Designing a minibinder for a predicted nucleotidyltransferase from Clostridia

Target sequence: MPVYSEHDAAELRSRFLKLRRQRERELAERKKAALAAAKRAAGVVRRHGGCRVWLFGSLAGGGRFDEHSDIDLAVAGLPREADFWRLYADVLAAAEPFSVDLVLMEAAGPELRENIRRHGVEI

Starting binder: MSELERAYDYLVRKKFGGLERDGRFLGPREERIVEKVGREFLRELRDALDSGEADDERSLYRFAKRAFKRAVVEIAEEDEEARQ

The two are predicted to dock like this:
Amino acid sequence: MPVYSEHDAAELRSRFLKLRRQRERELAERKKAALAAAKRAAGVVRRHGGCRVWLFGSLAGGGRFDEHSDIDLAVAGLPREADFWRLYADVLAAAEPFSVDLVLMEAAGPELRENIRRHGVEI
Amino acid sequence: MSELERAYDYLVRKKFGGLERDGRFLGPREERIVEKVGREFLRELRDALDSGEADDERSLYRFAKRAFKRAVVEIAEEDEEARQ
């Protein structure tokens, strides 16, 4: 009958906690970098004439933000004459190495728009 | 198959359906983006199947999103070159 000693159990807990702290630090640094990238992207949006920018999705709501996650940004007030596709390309370049999902608030469905207003973070 | 269709529908609905609601006109430029996305998505899927990496719906959505963003950058670059 295998029995773990009190010493062995303590060592396993200690190793587990160390690995979790390392992982938590790595995720925190990635999220911090992603927030910085989001602010760079918001600056690009404003230079193209966008009035207001919200961060939403996993980066805004405390959900899991990992290496596969996009930065989710919403924009209001973009002039109709603005070149949306040029804007999108410039936003992607500014946010490297992160990818961006860019949404126009005026074009969003009502449920998404309400979600962004309630839970998004204006930046 | 249906996973591929869902990933493509997500991309099309999210990016182009929203522009229509905003009142922006969808024209030949947007059609070129959709065509290029389709080609890049199929190429990436083929490569992933050959290497054994394709495995679920989440992977297909990632491929579709990457293909879309690549196409946007390339179309913008092509348009800039054409103006010179």

Binding was never measured; every structure and outcome here is a computed prediction.

1. What happens when the binder swaps D to L at position 22 and E to S at position 30? It scores below the starting design, which remains the parent. Binder D22 had a backbone hydrogen bond to target R80 and touched A107, while binder E30 hydrogen-bonded to target W85. The variant cannot be placed reliably on the target, so its contacts are unknown.

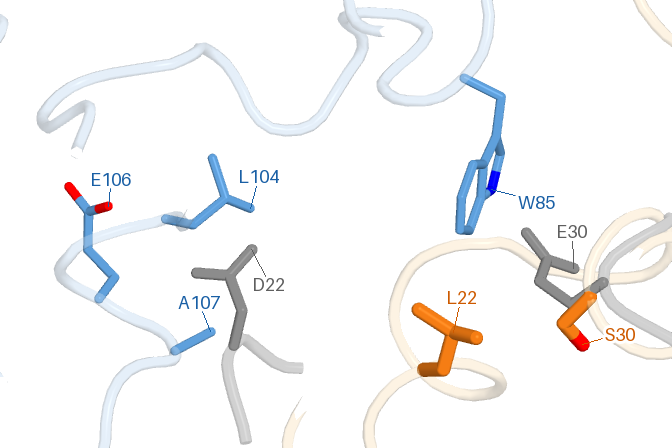
D to L at position 22 and E to S at position 30, overlaid on the parent's pose, with old side chains gray, new ones orange and target W85, L104, E106 and A107 blue. The close-ups each come from a single predicted structure, whose polar contacts are dashed; some don't hold up in repeat predictions, and the text doesn't count them.

2. How about G to E at position 23 with V to I at position 72? The variant scores about level with the parent, which stays. Binder I72 meets the same target W85, Y88 and A89 as valine did, suggesting room for either branched hydrophobic residue. Binder E23 finds no lasting partner.

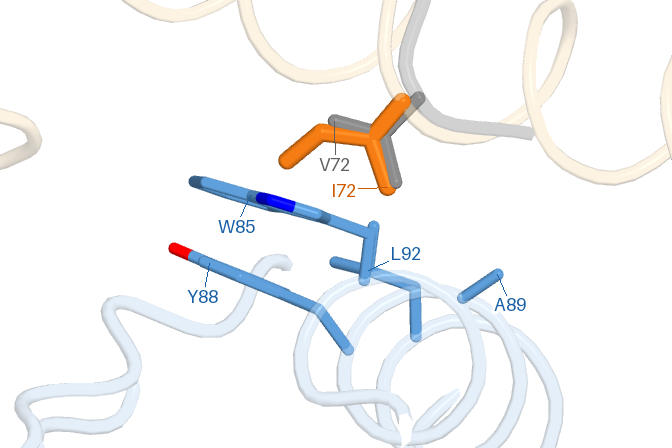
V to I at position 72, with target W85, Y88, A89 and L92.

3. What follows from Y to R at position 10, D to Q at 22, V to A at 34 and Y to H at 61? This design scores far above the parent and replaces it. In a shifted pose, binder Q22 hydrogen-bonds to the backbone of target L102 and L104; its amide can donate hydrogen bonds as aspartate cannot, which may suit this strand. Binder A34 now reaches target W85 and binder H61 meets target H68, while R10 has no steady partner. No single swap can take the credit.

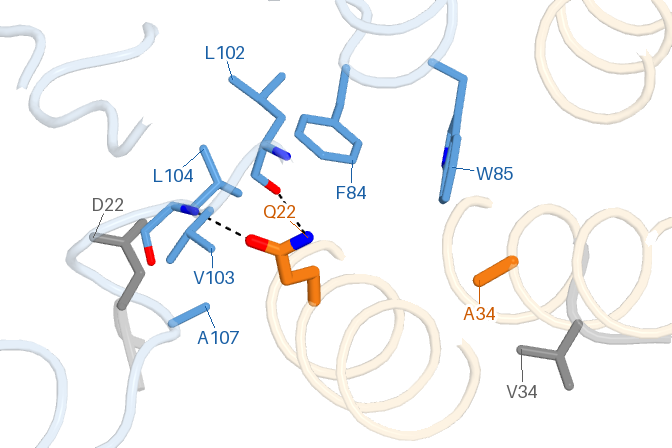
D to Q at position 22 and V to A at position 34, with the old binder overlaid on the new pose, near target W85 and L102 to L104.

4. What do G to L at position 18 and I to V at position 33 do? The result is expected to be a stronger binder and becomes the parent. Binder L18 lies against target D101, where glycine made no steady contact, and binder V33 keeps the contact with target W85. Leucine may add buried surface and steady the first helix, though it is not tested alone.

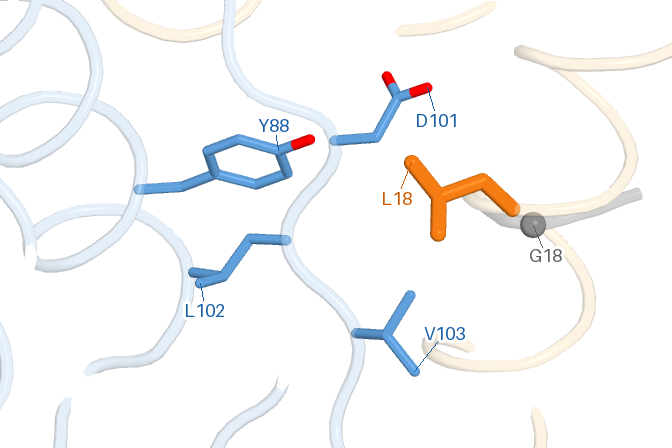
G to L at position 18, with target Y88, D101, L102 and V103.

5. How does the binder fare with E to P at position 57 and E to K at position 80? It scores far below the parent, and both swaps are dropped. Binder position 57 leaves target H68, and position 80 loses its salt bridge to target R86. Proline might also disturb the third helix.

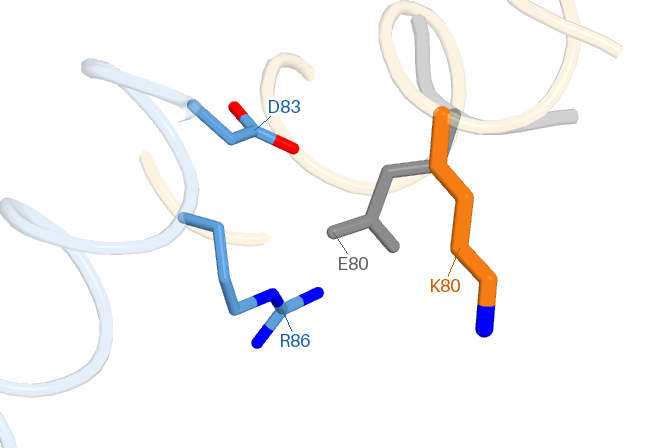
E to K at position 80, with target D83 and R86.

6. What about R to A at position 62 and E to R at position 80? Predicted binding is about unchanged, and the parent stays. Binder position 62 has no stable contact either way. Binder R80 puts a positive charge near target R86, but binder E77 picks up the salt bridge, which may compensate.

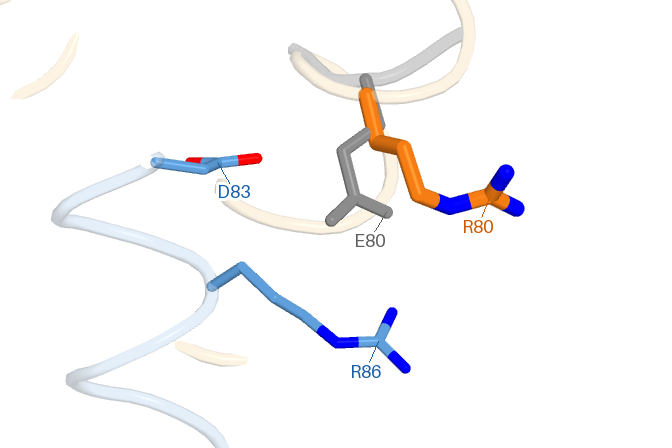
E to R at position 80, with target D83 and R86.

7. What comes of K to A at position 15, Q to G at 22, E to Y at 30 and E to K at 80? The variant is expected to be a weaker binder and is set aside. The pose moves, and the replaced side chains give up salt bridges to target D70, D101 and R86, plus hydrogen bonds to target L102, L104 and W85. A new backbone bond from binder G22 to target W85 apparently does not make up for them.

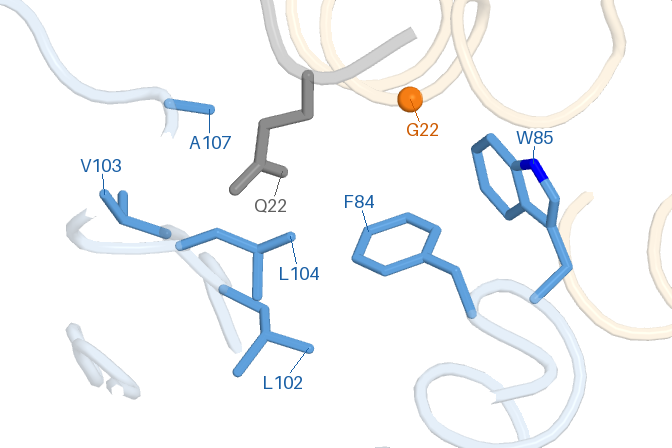
Q to G at position 22, with target F84, W85 and L102 to L104.

8. Where do F to D at position 25 and E to N at position 30 leave the design? It scores below the parent and is not kept. Binder F25 lay across target L104, E106 and A107, whereas D25 holds only A107. Binder N30 adds hydrogen bonds to the backbone of target A82 and F84, but binder K15 loses its salt bridge to target D70. The losses seem to outweigh the new polar contacts.

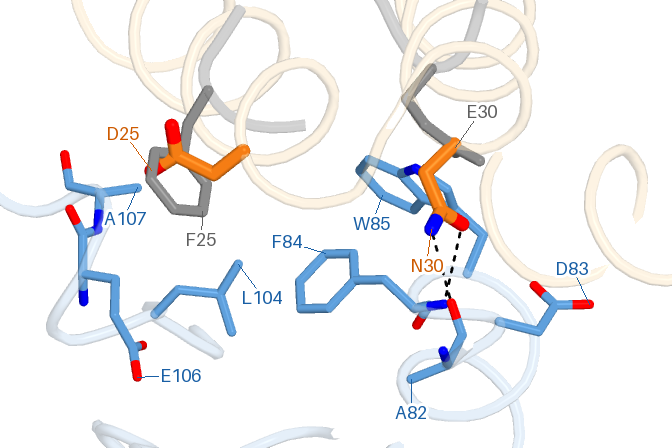
F to D at position 25 and E to N at position 30, with target A82 to W85, L104, E106 and A107.

9. What is the effect of V to E at position 37 and R to E at position 83? The pair scores far below the parent and is discarded. Binder position 37 no longer touches target W85, and the salt bridge from binder R83 to target D83 is gone. Glutamate plausibly suits neither the aromatic ring nor the acidic neighbour, but the effects are not separated.

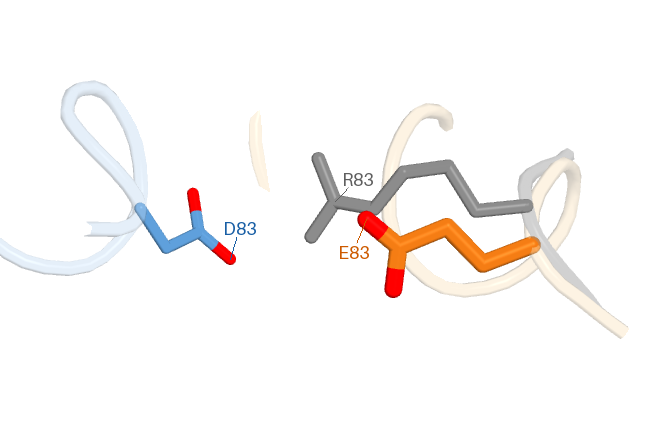
R to E at position 83, with target D83.

10. How do F to E at position 25 and V to A at position 33 play out? The design is expected to be a much weaker binder, so the parent stays. Binder E25 loses phenylalanine's contacts with target L104, E106 and A107. Binder A33 only grazes target W85, and binder E30, A34 and V37 also let go of it, suggesting that the second helix has loosened from that ring.

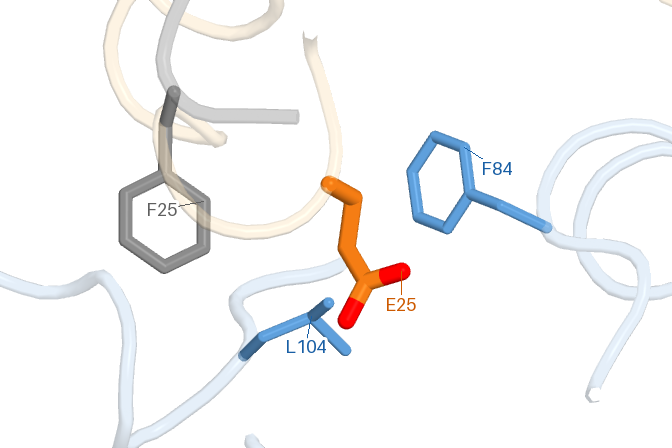
F to E at position 25, with the old binder overlaid on the new pose, near target F84 and L104.

11. What if the swaps are F to I at position 25, L to M at 26, E to D at 57 and K to H at 65? Together they score below the parent, and none is kept. Binder H65 gains hydrogen bonds to target E96 and S99. However, binder I25 and M26 lose the patch around target F84, L104 and A107, so hydrophobic character alone may not be enough there. Binder D57 only brushes target H68.

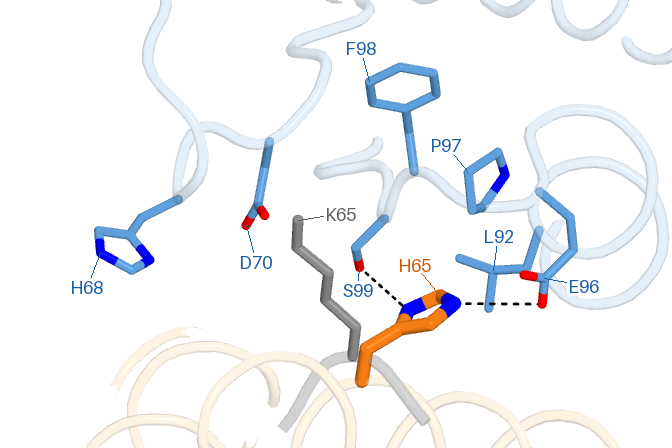
K to H at position 65, with target H68, D70, E96 and S99.

12. What results from R to K at position 58 and R to D at position 83? The variant is expected to be a weaker binder and is dropped. Binder K58 still rests against target H68, but the new aspartate cannot form a salt bridge with target D83. That lost pairing is the likelier cause.

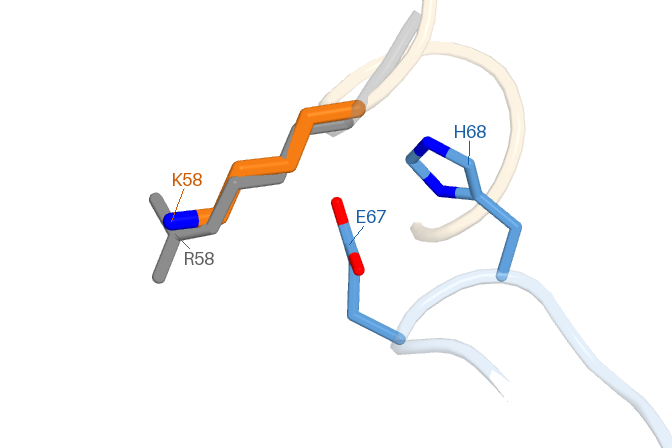
R to K at position 58, with target E67 and H68.

13. How does the design respond to L to Y at position 19 and E to D at position 80? It scores far below the parent, which stays. Binder Y19 still touches target W85, and binder D80 still pairs with target R86. Elsewhere, binder L18, H61 and F68 lose target D101, H68 and L92, respectively. The bulkier ring or shorter acid may strain the fit, though the local contacts do not explain so large a drop.

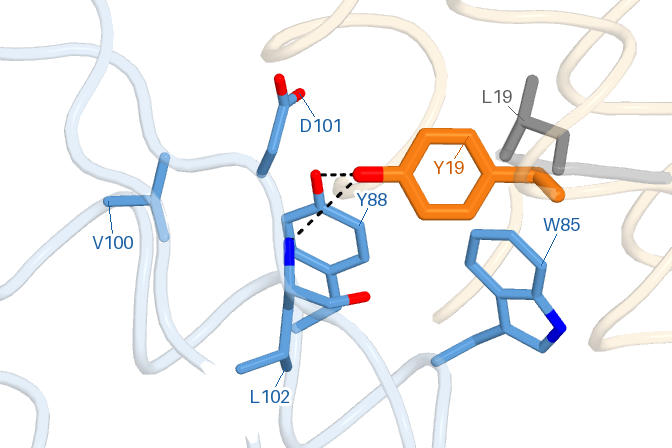
L to Y at position 19, with target W85, Y88 and V100 to L102.

14. What about A to L at position 7 and L to S at position 42? This design scores above the parent and takes its place. Neither position has a steady target contact before or after, so direct contacts do not explain the gain. The effect may be indirect: binder R21 and K65 gain hydrogen bonds to the backbone of target A107 and H68, respectively, while binder Q22 trades its bond to target L102 for contact with F84.

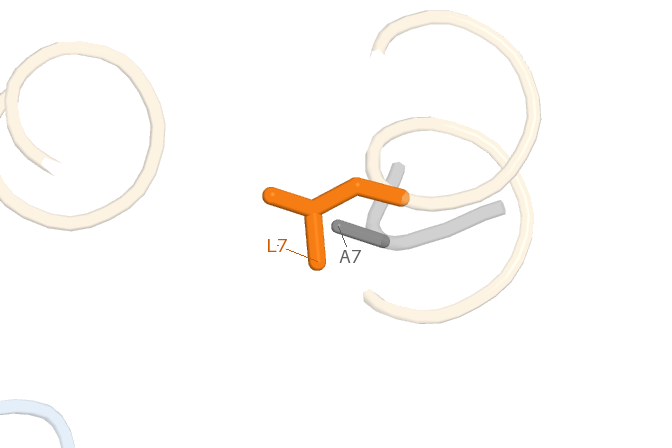
A to L at position 7, with no target residue near enough to draw.

15. What happens with K to E at position 14 and H to Y at position 61? The variant scores about the same as the parent, which is retained. Binder E14 loses lysine's salt bridge to target D101, perhaps tolerably because binder K15 also pairs with it. Binder Y61 meets target H68 as histidine did.

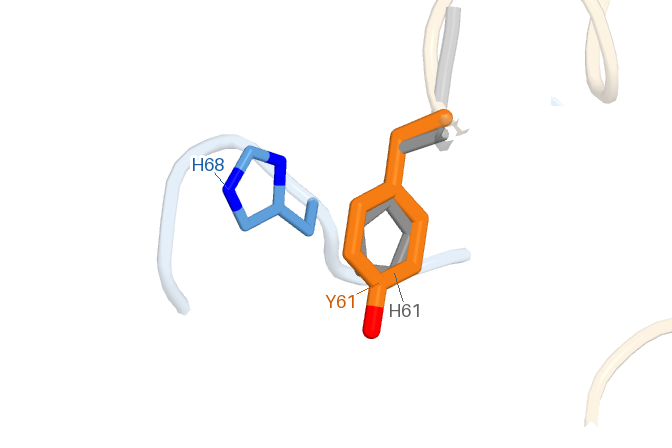
H to Y at position 61, with target H68.

16. What do L to K at position 19, E to D at 30, E to S at 80 and R to K at 83 bring? The design is expected to be a much weaker binder and is not kept. The pose shifts, with binder K19 pairing with target D101 where leucine had covered target W85. Binder S80 offers target R86 a hydrogen bond in place of a salt bridge, and binder K83 scarcely reaches target D83. Binder position 30 stays marginal. Burying less of the tryptophan with position 19 and loosening the charge pairs could both contribute.

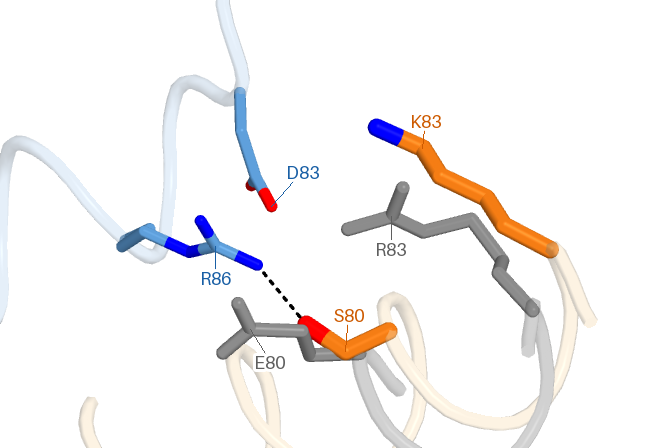
E to S at position 80 and R to K at position 83, with target D83 and R86.

17. How do L to I at position 18, F to W at 25, L to Y at 26 and K to Y at 69 turn out? They score far below the parent and are discarded. Binder I18 loses target D101, W25 moves from target E106 and A107 to W85, and binder Y26 only skims target F84. Binder Y69 gains hydrogen bonds to target D70 and V100 but forfeits the salt bridge to target E96. The larger rings may fit these surfaces poorly.

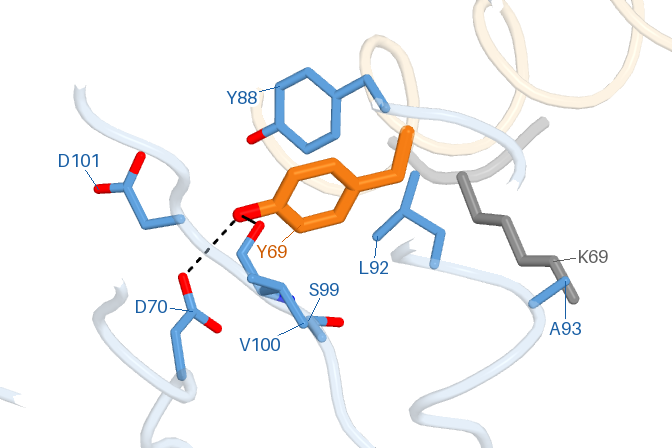
K to Y at position 69, with target D70, L92, S99 and V100.

18. What follows from R to M at position 58 and V to M at position 73? Predicted binding is essentially level, and the parent stays. Binder M58 and M73 preserve the contacts with target H68 and A89, respectively. The lost salt bridge from binder R58 to target E67 appears dispensable here.

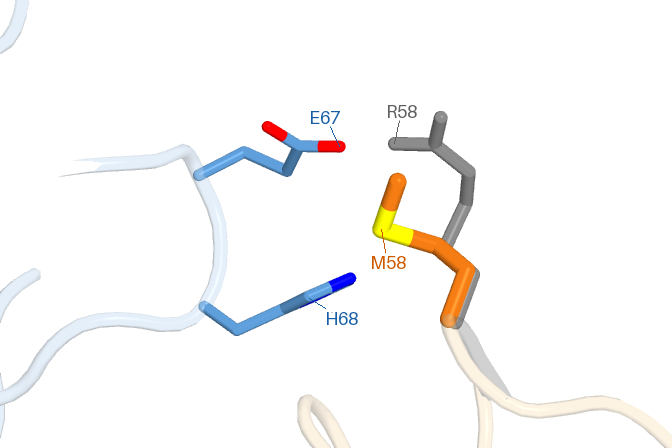
R to M at position 58, with target E67 and H68.

19. How does the binder fare with Q to N at position 22 and F to E at position 25? It scores on a par with the parent and does not replace it. Binder N22 keeps an amide and hydrogen-bonds to the backbone of target L102 and L104. Unlike in round 10, binder E25 stays against target E106 and A107, so an aromatic ring seems unnecessary in this setting.

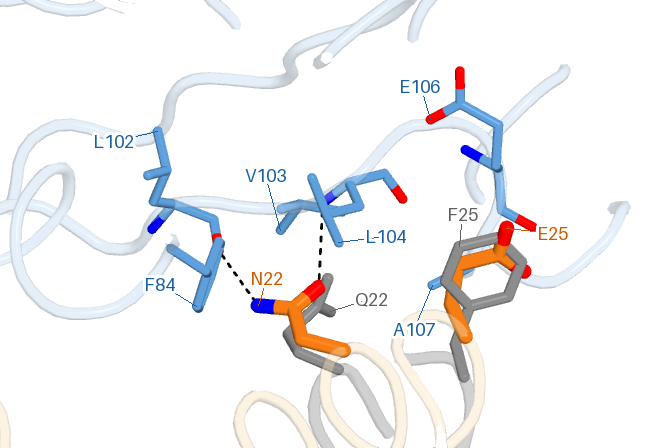
Q to N at position 22 and F to E at position 25, with target F84, L102, L104, E106 and A107.

The best design overall comes from round 14. It carries the swaps of rounds 3, 4 and 14, scores far above the start and has a confidently predicted interface.

Final binder: MSELERLYDRLVRKKFGLLERQGRFLGPREERVAEKVGREFSRELRDALDSGEADDERSLHRFAKRAFKRAVVEIAEEDEEARQ

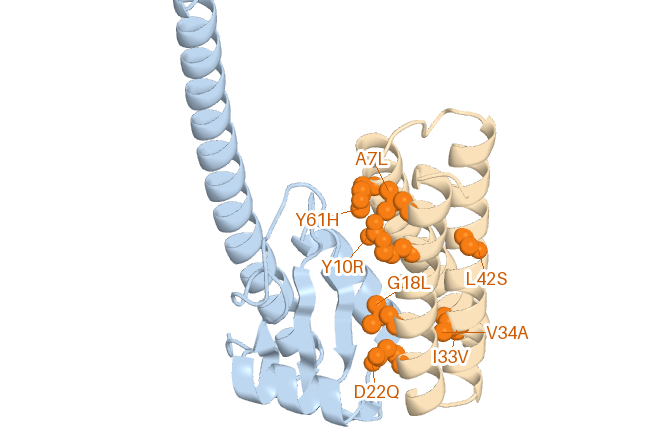
The final complex, with the target pale blue, the binder pale orange and side chains that differ from the start as orange spheres.

The predictions favor a binder that covers the target's hydrophobic residues with well-fitting nonpolar side chains. Binder L19, V33, A34 and A76 surround target W85; binder F68, V72 and V73 cover target Y88, A89 and L92; and binder L26 lies against target F84 and L104. Along the target's strand, they favor leucine at binder position 18 and an amide, Q or N, at position 22 to bond with the backbone. Around this core, the favored design matches charges: binder K15 with target D70 and D101, binder K69 with target E96, binder R83 with target D83, and a binder acid within reach of target R86.

Binder positions 14, 58, 61, 62, 72 and 73 tolerate some change, and position 25 depends on its setting. The predictions argue against an acid at binder position 83 or 37, lysine or tyrosine at 19, alanine at 33, proline at 57, and methionine or tyrosine at 26. Every round combines swaps, so each of these preferences is an inference.